Scientist: A phenylalanine on one of the target's beta strands marks the site in question. The target is holo-[acyl-carrier-protein] synthase from Eubacteriales, and the binder is a 69-residue minibinder.

Target sequence: MIGVDMVEIERIKKLIEKNERFIERNFSEKERILFREKANPLQSISANFAGKEAVSKVFGTGIRGFNLNDISIERDDLGKPIVVLYNGALEQARRQRIQRVELSLSHTSEHAIAFAIAIFETT

Starting binder: MSEDEKEKEKLIEKVLRLFKKVFKLFKKKGNNKMDPEIMKKFLKKLKKSNKEELEALIKILEKFIKALE

Here is the predicted structure of the unmutated complex.
Amino acid sequence: MIGVDMVEIERIKKLIEKNERFIERNFSEKERILFREKANPLQSISANFAGKEAVSKVFGTGIRGFNLNDISIERDDLGKPIVVLYNGALEQARRQRIQRVELSLSHTSEHAIAFAIAIFETT
Amino acid sequence: MSEDEKEKEKLIEKVLRLFKKVFKLFKKKGNNKMDPEIMKKFLKKLKKSNKEELEALIKILEKFIKALE
Repeated sequence: MIGVDMVEIERIKKLIEKNERFIERNFSEKERILFREKANPLQSISANFAGKEAVSKVFGTGIRGFNLNDISIERDDLGKPIVVLYNGALEQARRQRIQRVELSLSHTSEHAIAFAIAIFETT
Repeated sequence: MSEDEKEKEKLIEKVLRLFKKVFKLFKKKGNNKMDPEIMKKFLKKLKKSNKEELEALIKILEKFIKALE
């Protein structure tokens, strides 16, 4: 129903440095394109990671039956985060009658925080 | 109002207080503001949450406050 998560940006930096497949495993192709367009993508990567973790908490099952890259955190024309679900994540949302997930992201120099809210089907 | 509903209201009030504290701490350190439309929807969702969900959220928010202080 409600998911919240916070990550240390320095921890995300170390995960990227330690694991060359970290980006590939955890982010969709559209997210990776977004990161390539930025001169300094670390804050965006950290915010999107916190976002996907918060969305996974909305399901209440942990990360089971889907991958984090199935939860894509994209941006609209005004830069507002949009949650797009694929594959197992989409199937999980459908099983729980979740119409969409709304997301708010914020960051400091040290942390990124995310708040996710499930919007359920009315019928 | 039943005892269970009074207990739930106390949990909701605590969640709101902790959430405001997280926002205050984050606002002082960050450039981005939380979406006010999401705040309104958050309040509505809290009233529909069960006690287990509220207690889990309290634990998470308390952890965030410790990390931000």

Colleague: All structures and binding effects here come from modeling and await experimental testing. Each mutant is compared with the template, the best binder so far.

Scientist: Does the binder attach better after I38L?

Colleague: No, it is predicted to attach about as before. Neither isoleucine nor leucine at this helix 2 position yields a reliable pose, so there are no contacts to compare. The starting design remains the template.

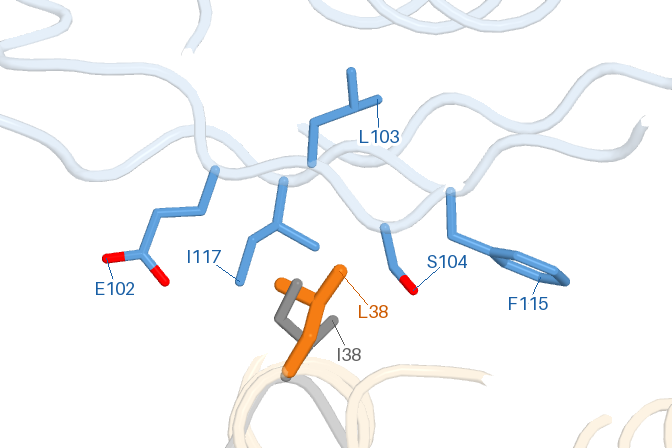
I38L near target Glu102, Leu103, Ser104 and Ile117, with the old side chain gray, the new one orange and target residues blue. Only one of the repeated predictions is pictured each time, with dashes for its possible hydrogen bonds; the text follows the consensus of the predictions, so the two can differ.

Scientist: I can only afford mutants that improve binding. Does M34F qualify?

Colleague: It qualifies; predicted binding rises sharply. With methionine in this loop the binder has no dependable placement, whereas Phe34 settles against target Ser106, Ile113 and Phe115. A rigid aromatic ring probably anchors the loop on this largely nonpolar patch. This becomes the template.

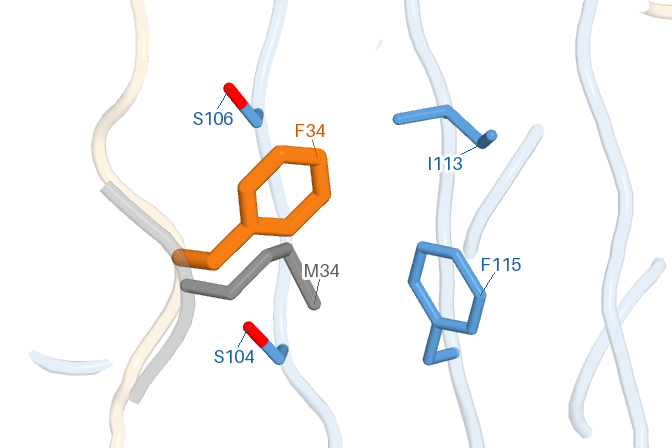
M34F with target Ser104, Ser106, Ile113 and Phe115.

Scientist: What would you expect F19W+F42Y+F64E to do to binding?

Colleague: Probably weaken it greatly. In the template, Phe19 in helix 1 meets target Phe115, Phe42 in helix 2 meets target Ile2, Phe115 and Ile117, and Phe64 in helix 3 covers target Val4 to Met6 and Ile113. The mutant has no reliable pose. Added bulk, a hydroxyl or a charge could each disturb this greasy face.

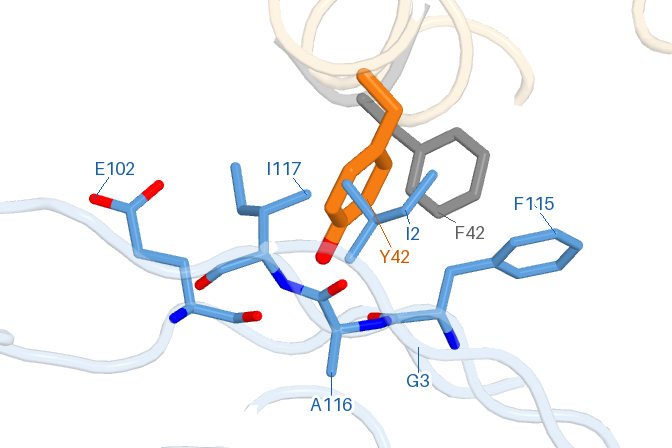
F42Y, laid onto the earlier design's pose, with target Ile2, Phe115 and Ile117.

Scientist: Should I expect N31A+I60D to boost binding?

Colleague: Yes, a boost is predicted. Loop residue Asn31 hydrogen-bonds to target His107, while Ala31 only grazes that area, and the backbone of binder Asn32 gains a hydrogen bond to target Ser106. In helix 3, Ile60 hardly reaches target Val4 and Lys57, but Asp60 forms a salt bridge with that lysine. Charge pairing plausibly helps, though neither substitution is tested alone. Both enter the template.

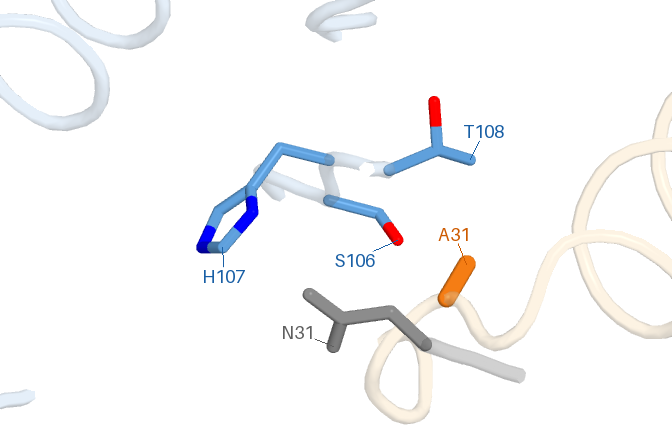
N31A with target Ser106, His107 and Thr108.

Scientist: Would F26M be worth keeping for binding?

Colleague: Not especially; modeled binding barely changes. Met26 in helix 1 keeps the ring's contacts with target Ser106 to Thr108 and Ile113 but loses Met6 and His111. Binder Phe34 gains target Ser104 and Leu105, perhaps compensating. The template stays.

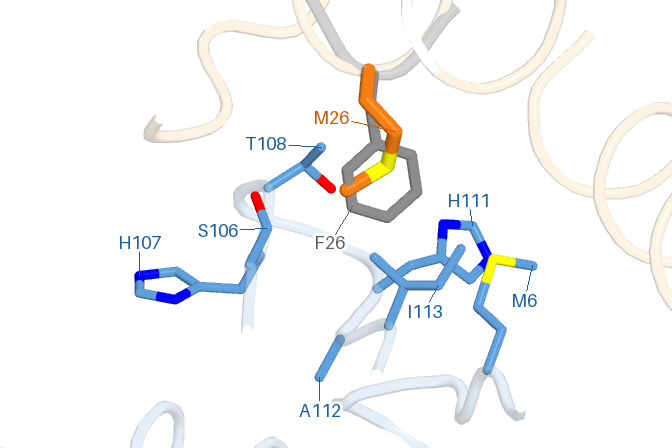
F26M with target Met6, Ser106 to Thr108, His111 and Ile113.

Scientist: Does E37D make the binder attach better?

Colleague: No, about as before in the model. Neither acid at this helix 2 position touches the target consistently, so shortening it seems immaterial.

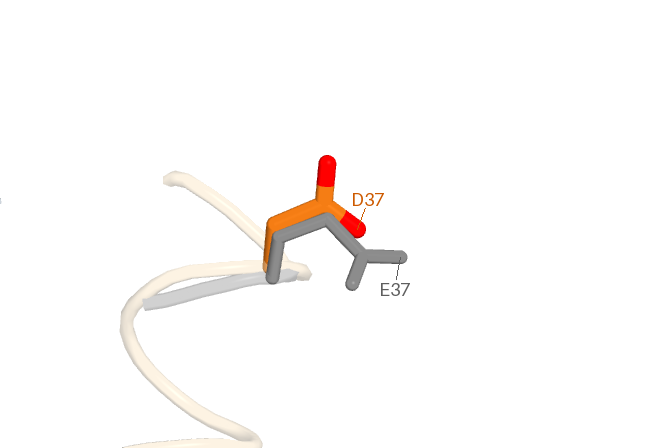
E37D, with no target residue close enough to draw.

Scientist: Does K51V earn a place in my budget?

Colleague: It doesn't; predicted binding is flat. This helix 3 position makes no lasting target contact as lysine or valine, which probably explains why its charge is dispensable.

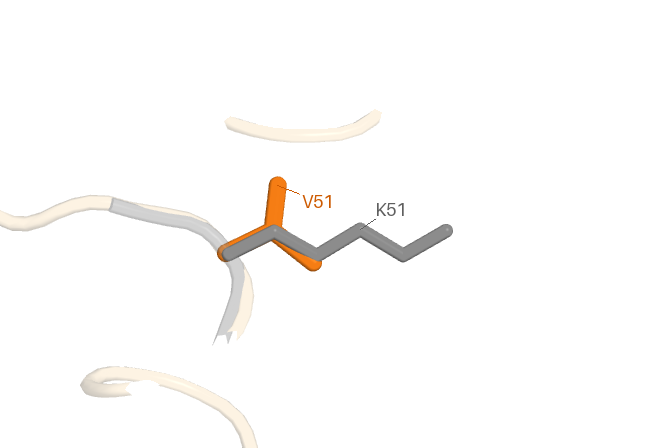
K51V, with no target residue near enough to show.

Scientist: What should A31S+M39H+L57W do to binding?

Colleague: Probably weaken it substantially. Ser31 skims the target much as alanine does. In helix 2, His39 largely gives up methionine's packing on target Phe115. In helix 3, binder Trp57 keeps leucine's contact with target Ile2 but loses Val4. Binder Phe42 also loses target Phe115 and Ile117, suggesting a disrupted hydrophobic center. The template is unchanged.

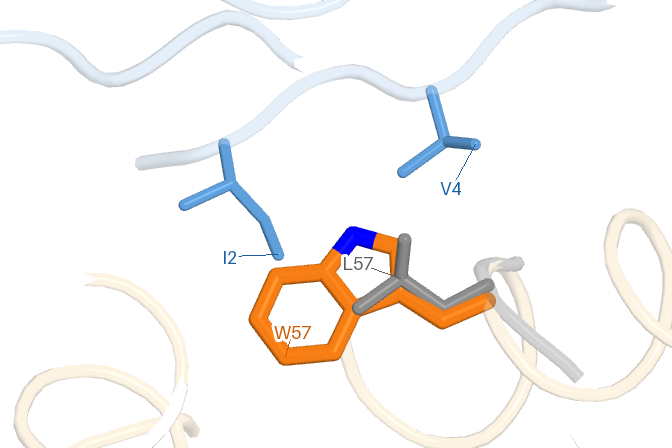
L57W with target Ile2 and Val4.

Scientist: Is F19M+F26M+S49E likely to boost binding?

Colleague: Yes, the model favors a boost. Met19 retains the contact with target Phe115, and Met26 again covers less than phenylalanine. Loop residue Glu49 rests against target Ile2, which serine only brushes, presumably using its longer carbon chain. Since F26M alone is neutral, the gain may come from the other substitutions or the combination. All three join the template.

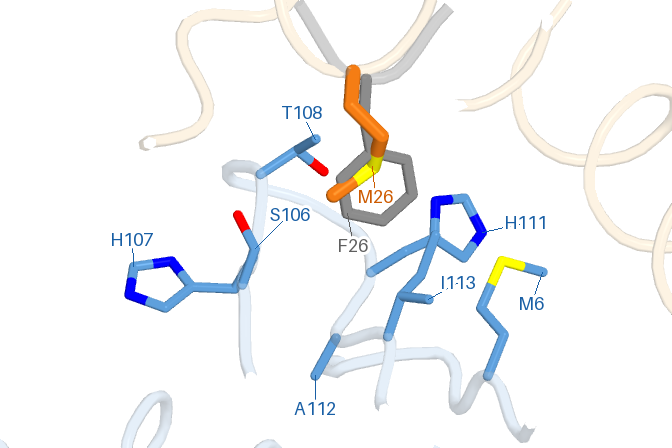
F26M with target Ser106, His107, Thr108 and Ile113.

Scientist: Is E13K+N32K+K51V worth adopting?

Colleague: Not especially; computed binding hardly moves. Positions 13, in helix 1, and 51 have no persistent target contact before or after. Lys32 preserves asparagine's hydrogen bond to target Ser106, understandably, since it comes from the binder's backbone.

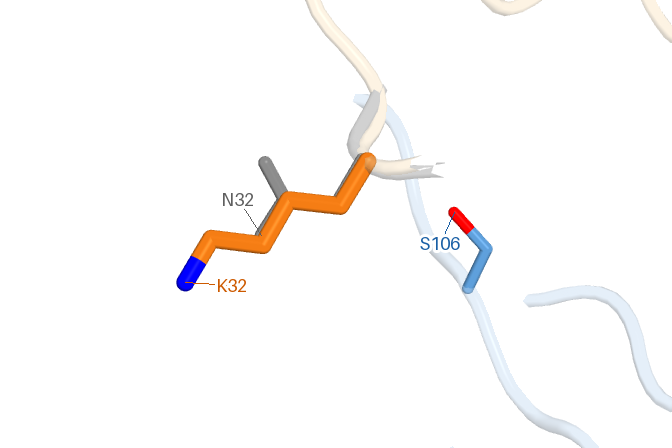
N32K with target Ser106.

Scientist: Does the binder hold on better with K41Y+E49F+L57M?

Colleague: No, it is predicted to hold far less well. Lys41 in helix 2 pairs with target Glu102, despite lying near the positive Arg100. Tyr41 loses that salt bridge, keeping target Ile117 and adding Ile119. Phe49 still meets target Ile2, and binder Met57 adds Ile2 to leucine's Val4 contact. Binder Asp35 also loses its salt bridge to target Lys80. Extra nonpolar contact evidently guarantees nothing, but the culprit is unclear.

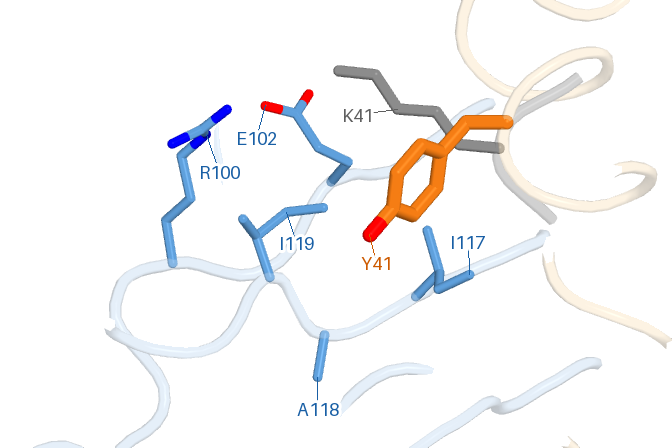
K41Y with target Arg100, Glu102, Ile117 and Ile119.

Scientist: Does F34E+F42H qualify as an improvement?

Colleague: It doesn't; predicted binding falls steeply. Glu34 keeps target Leu105 and Ser106 but loses Ser104, Ile113 and Phe115. His42 leaves target Ile2, Val4 and Phe115, touching Ile117 and Ile119. Polar groups probably cover this nonpolar surface poorly, so the template keeps both phenylalanines.

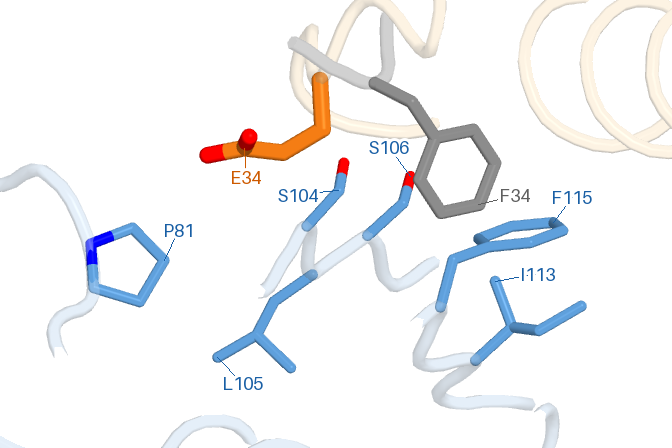
F34E with target Ser104 to Ser106, Ile113 and Phe115.

Scientist: What effect do you expect from V22I+D35K+L46N?

Colleague: Probably much weaker binding. Ile22 in helix 1 fits closer to target Ile113 than valine, while Asn46 in helix 2 loses leucine's light touch on target Ile2. In the loop, Lys35 forfeits aspartate's salt bridge to target Lys80 and its backbone hydrogen bond to Ser104. Repulsion between the lysines is a plausible but unisolated cause.

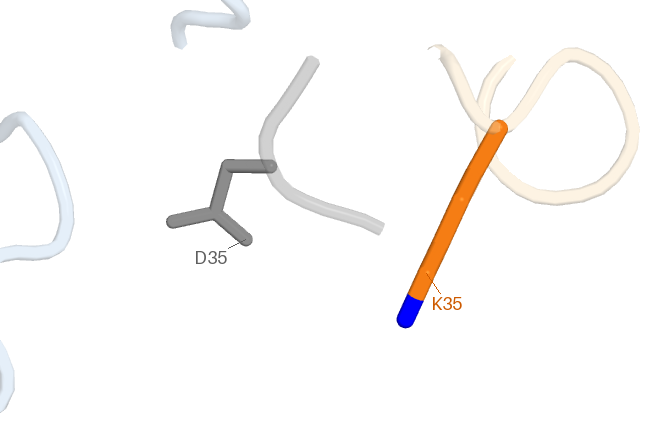
D35K, with the old binder laid onto the new pose and no target residue close enough to draw.

Scientist: Should I expect a boost from F42R+F64M?

Colleague: No, expect a large decline. Arg42 forms a salt bridge with target Glu102 and keeps Ile117, but approaches positive Arg100 and abandons Ile2, Val4 and Phe115. Met64 retains target Val4 and Met6, trading Asp5 for Ile113. The new charge pair seems a poor exchange for aromatic packing.

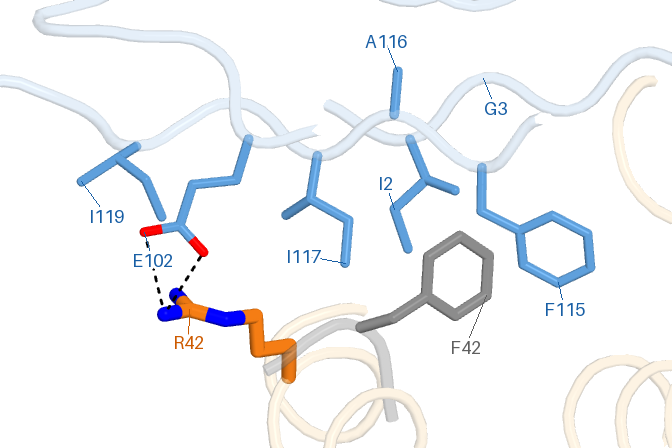
F42R with target Ile2, Glu102, Phe115 and Ile117.

Scientist: Would M26H+I38T+K41L be worth keeping?

Colleague: Not especially; predicted binding is about level. His26 keeps methionine's contacts and adds hydrogen bonds to target Ser106. Thr38 retains target Leu103 and Ser104 but loses Glu102 and Ile117. Leu41 swaps the salt bridge for packing on target Glu102 and Ile119, and binder Asp35 loses its pairing with target Lys80. Gains may offset losses, but neither salt bridge looks indispensable.

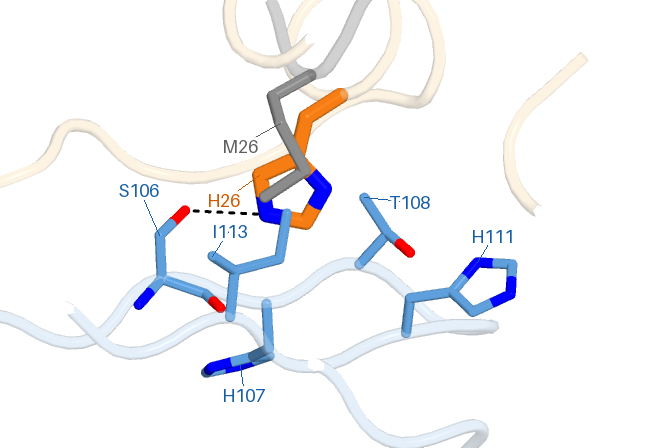
M26H with target Ser106, His107, Thr108 and Ile113.

Scientist: Does A31S+I38D+M39F make the binder attach better?

Colleague: No, far less well in the model. Ser31 again only skims the target. Asp38 gains a salt bridge to target Lys80 and a hydrogen bond to Ser104, but loses isoleucine's packing on Glu102, Leu103 and Ile117. Phe39 loses methionine's contact with target Phe115. The new polar bonds apparently cannot cover the losses.

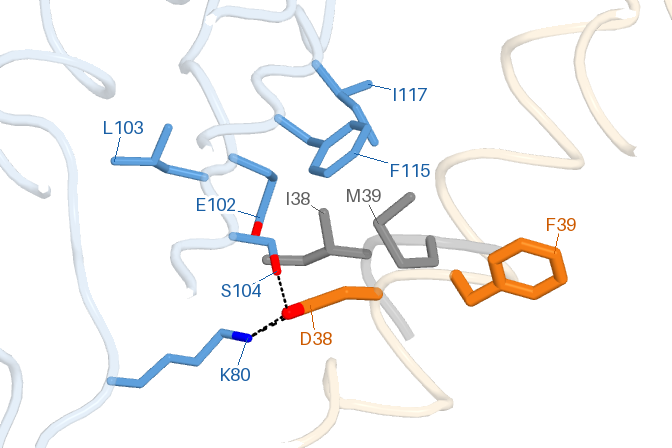
I38D+M39F with target Lys80, Ser104, Phe115 and Ile117.

Scientist: Does M39L+A67V+L68T merit funding?

Colleague: It doesn't; computed binding drops sharply. Leu39 fails to hold target Phe115. In helix 3, Val67 presses on target Met6, which alanine only grazes, while Thr68 loses leucine's faint contacts with target Met6 and Ile113. Every replacement of binder Met39 loosens the contact with target Phe115, hinting that its flexible reach matters, though other substitutions always accompany it.

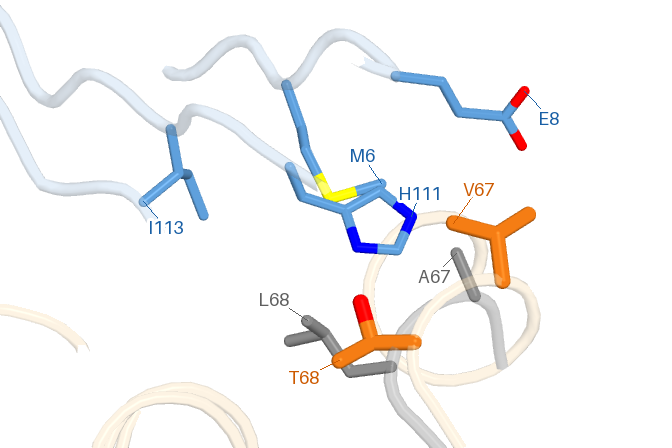
A67V+L68T with target Met6, Glu8, His111 and Ile113.

Scientist: What would I38V do to binding, if anything?

Colleague: Probably nothing. The shorter valine keeps target Leu103 and Ser104 and lets go of Glu102 and Ile117. As with threonine, those lost contacts appear expendable. The template stands.

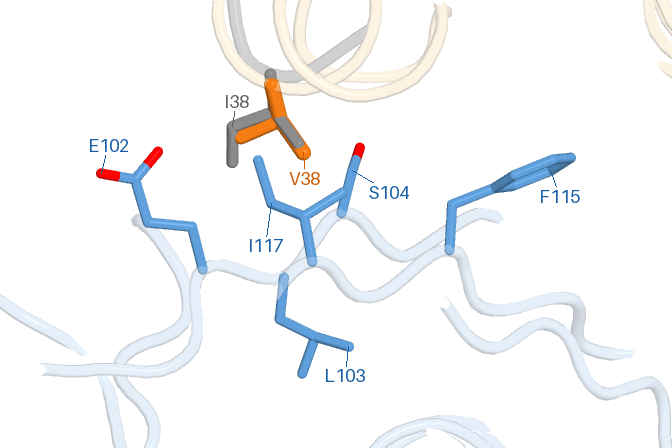
I38V with target Glu102, Leu103, Ser104 and Ile117.

Scientist: Which design is best overall?

Colleague: The template carrying F19M+F26M+N31A+M34F+S49E+I60D. It has a confidently modeled interface and is predicted to bind far better than the starting design.

Its sequence: MSEDEKEKEKLIEKVLRLMKKVFKLMKKKGANKFDPEIMKKFLKKLKKENKEELEALIKDLEKFIKALE

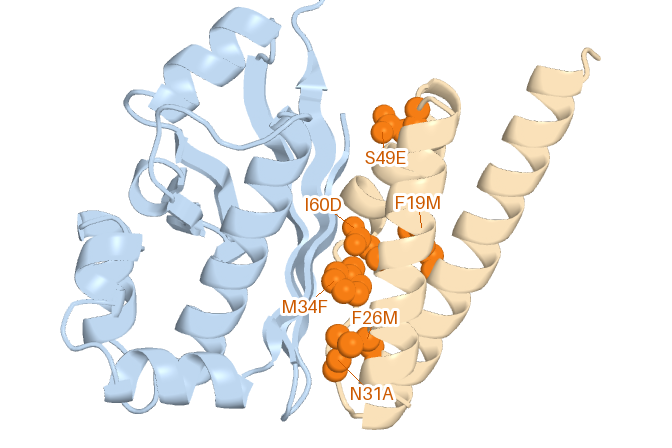
The final complex, with the target pale blue, the binder pale orange and side chains that differ from the start as orange spheres.

Scientist: What does this target want from a binder?

Colleague: The predictions favor hydrophobic coverage of target Phe115, Ile113, Ile117, Ile2, Val4 and Met6. Binder Phe34 has the clearest individual support, with Phe42 and Phe64 extending the aromatic face and Met19, Phe23 and Met39 gathering around target Phe115.

Around that center, they favor binder Asp35 facing target Lys80, Asp60 facing target Lys57 and Glu49 reaching target Ile2, though each is judged only in combination. Binder position 26 accepts phenylalanine, methionine or histidine, position 38 accepts uncharged branched side chains, and positions 13, 32, 37 and 51 appear tolerant.

They disfavor charged or polar replacements at binder positions 34 and 42, a positive charge at 35, and replacing Met39. Above all, they argue against trading central nonpolar packing for a new salt bridge.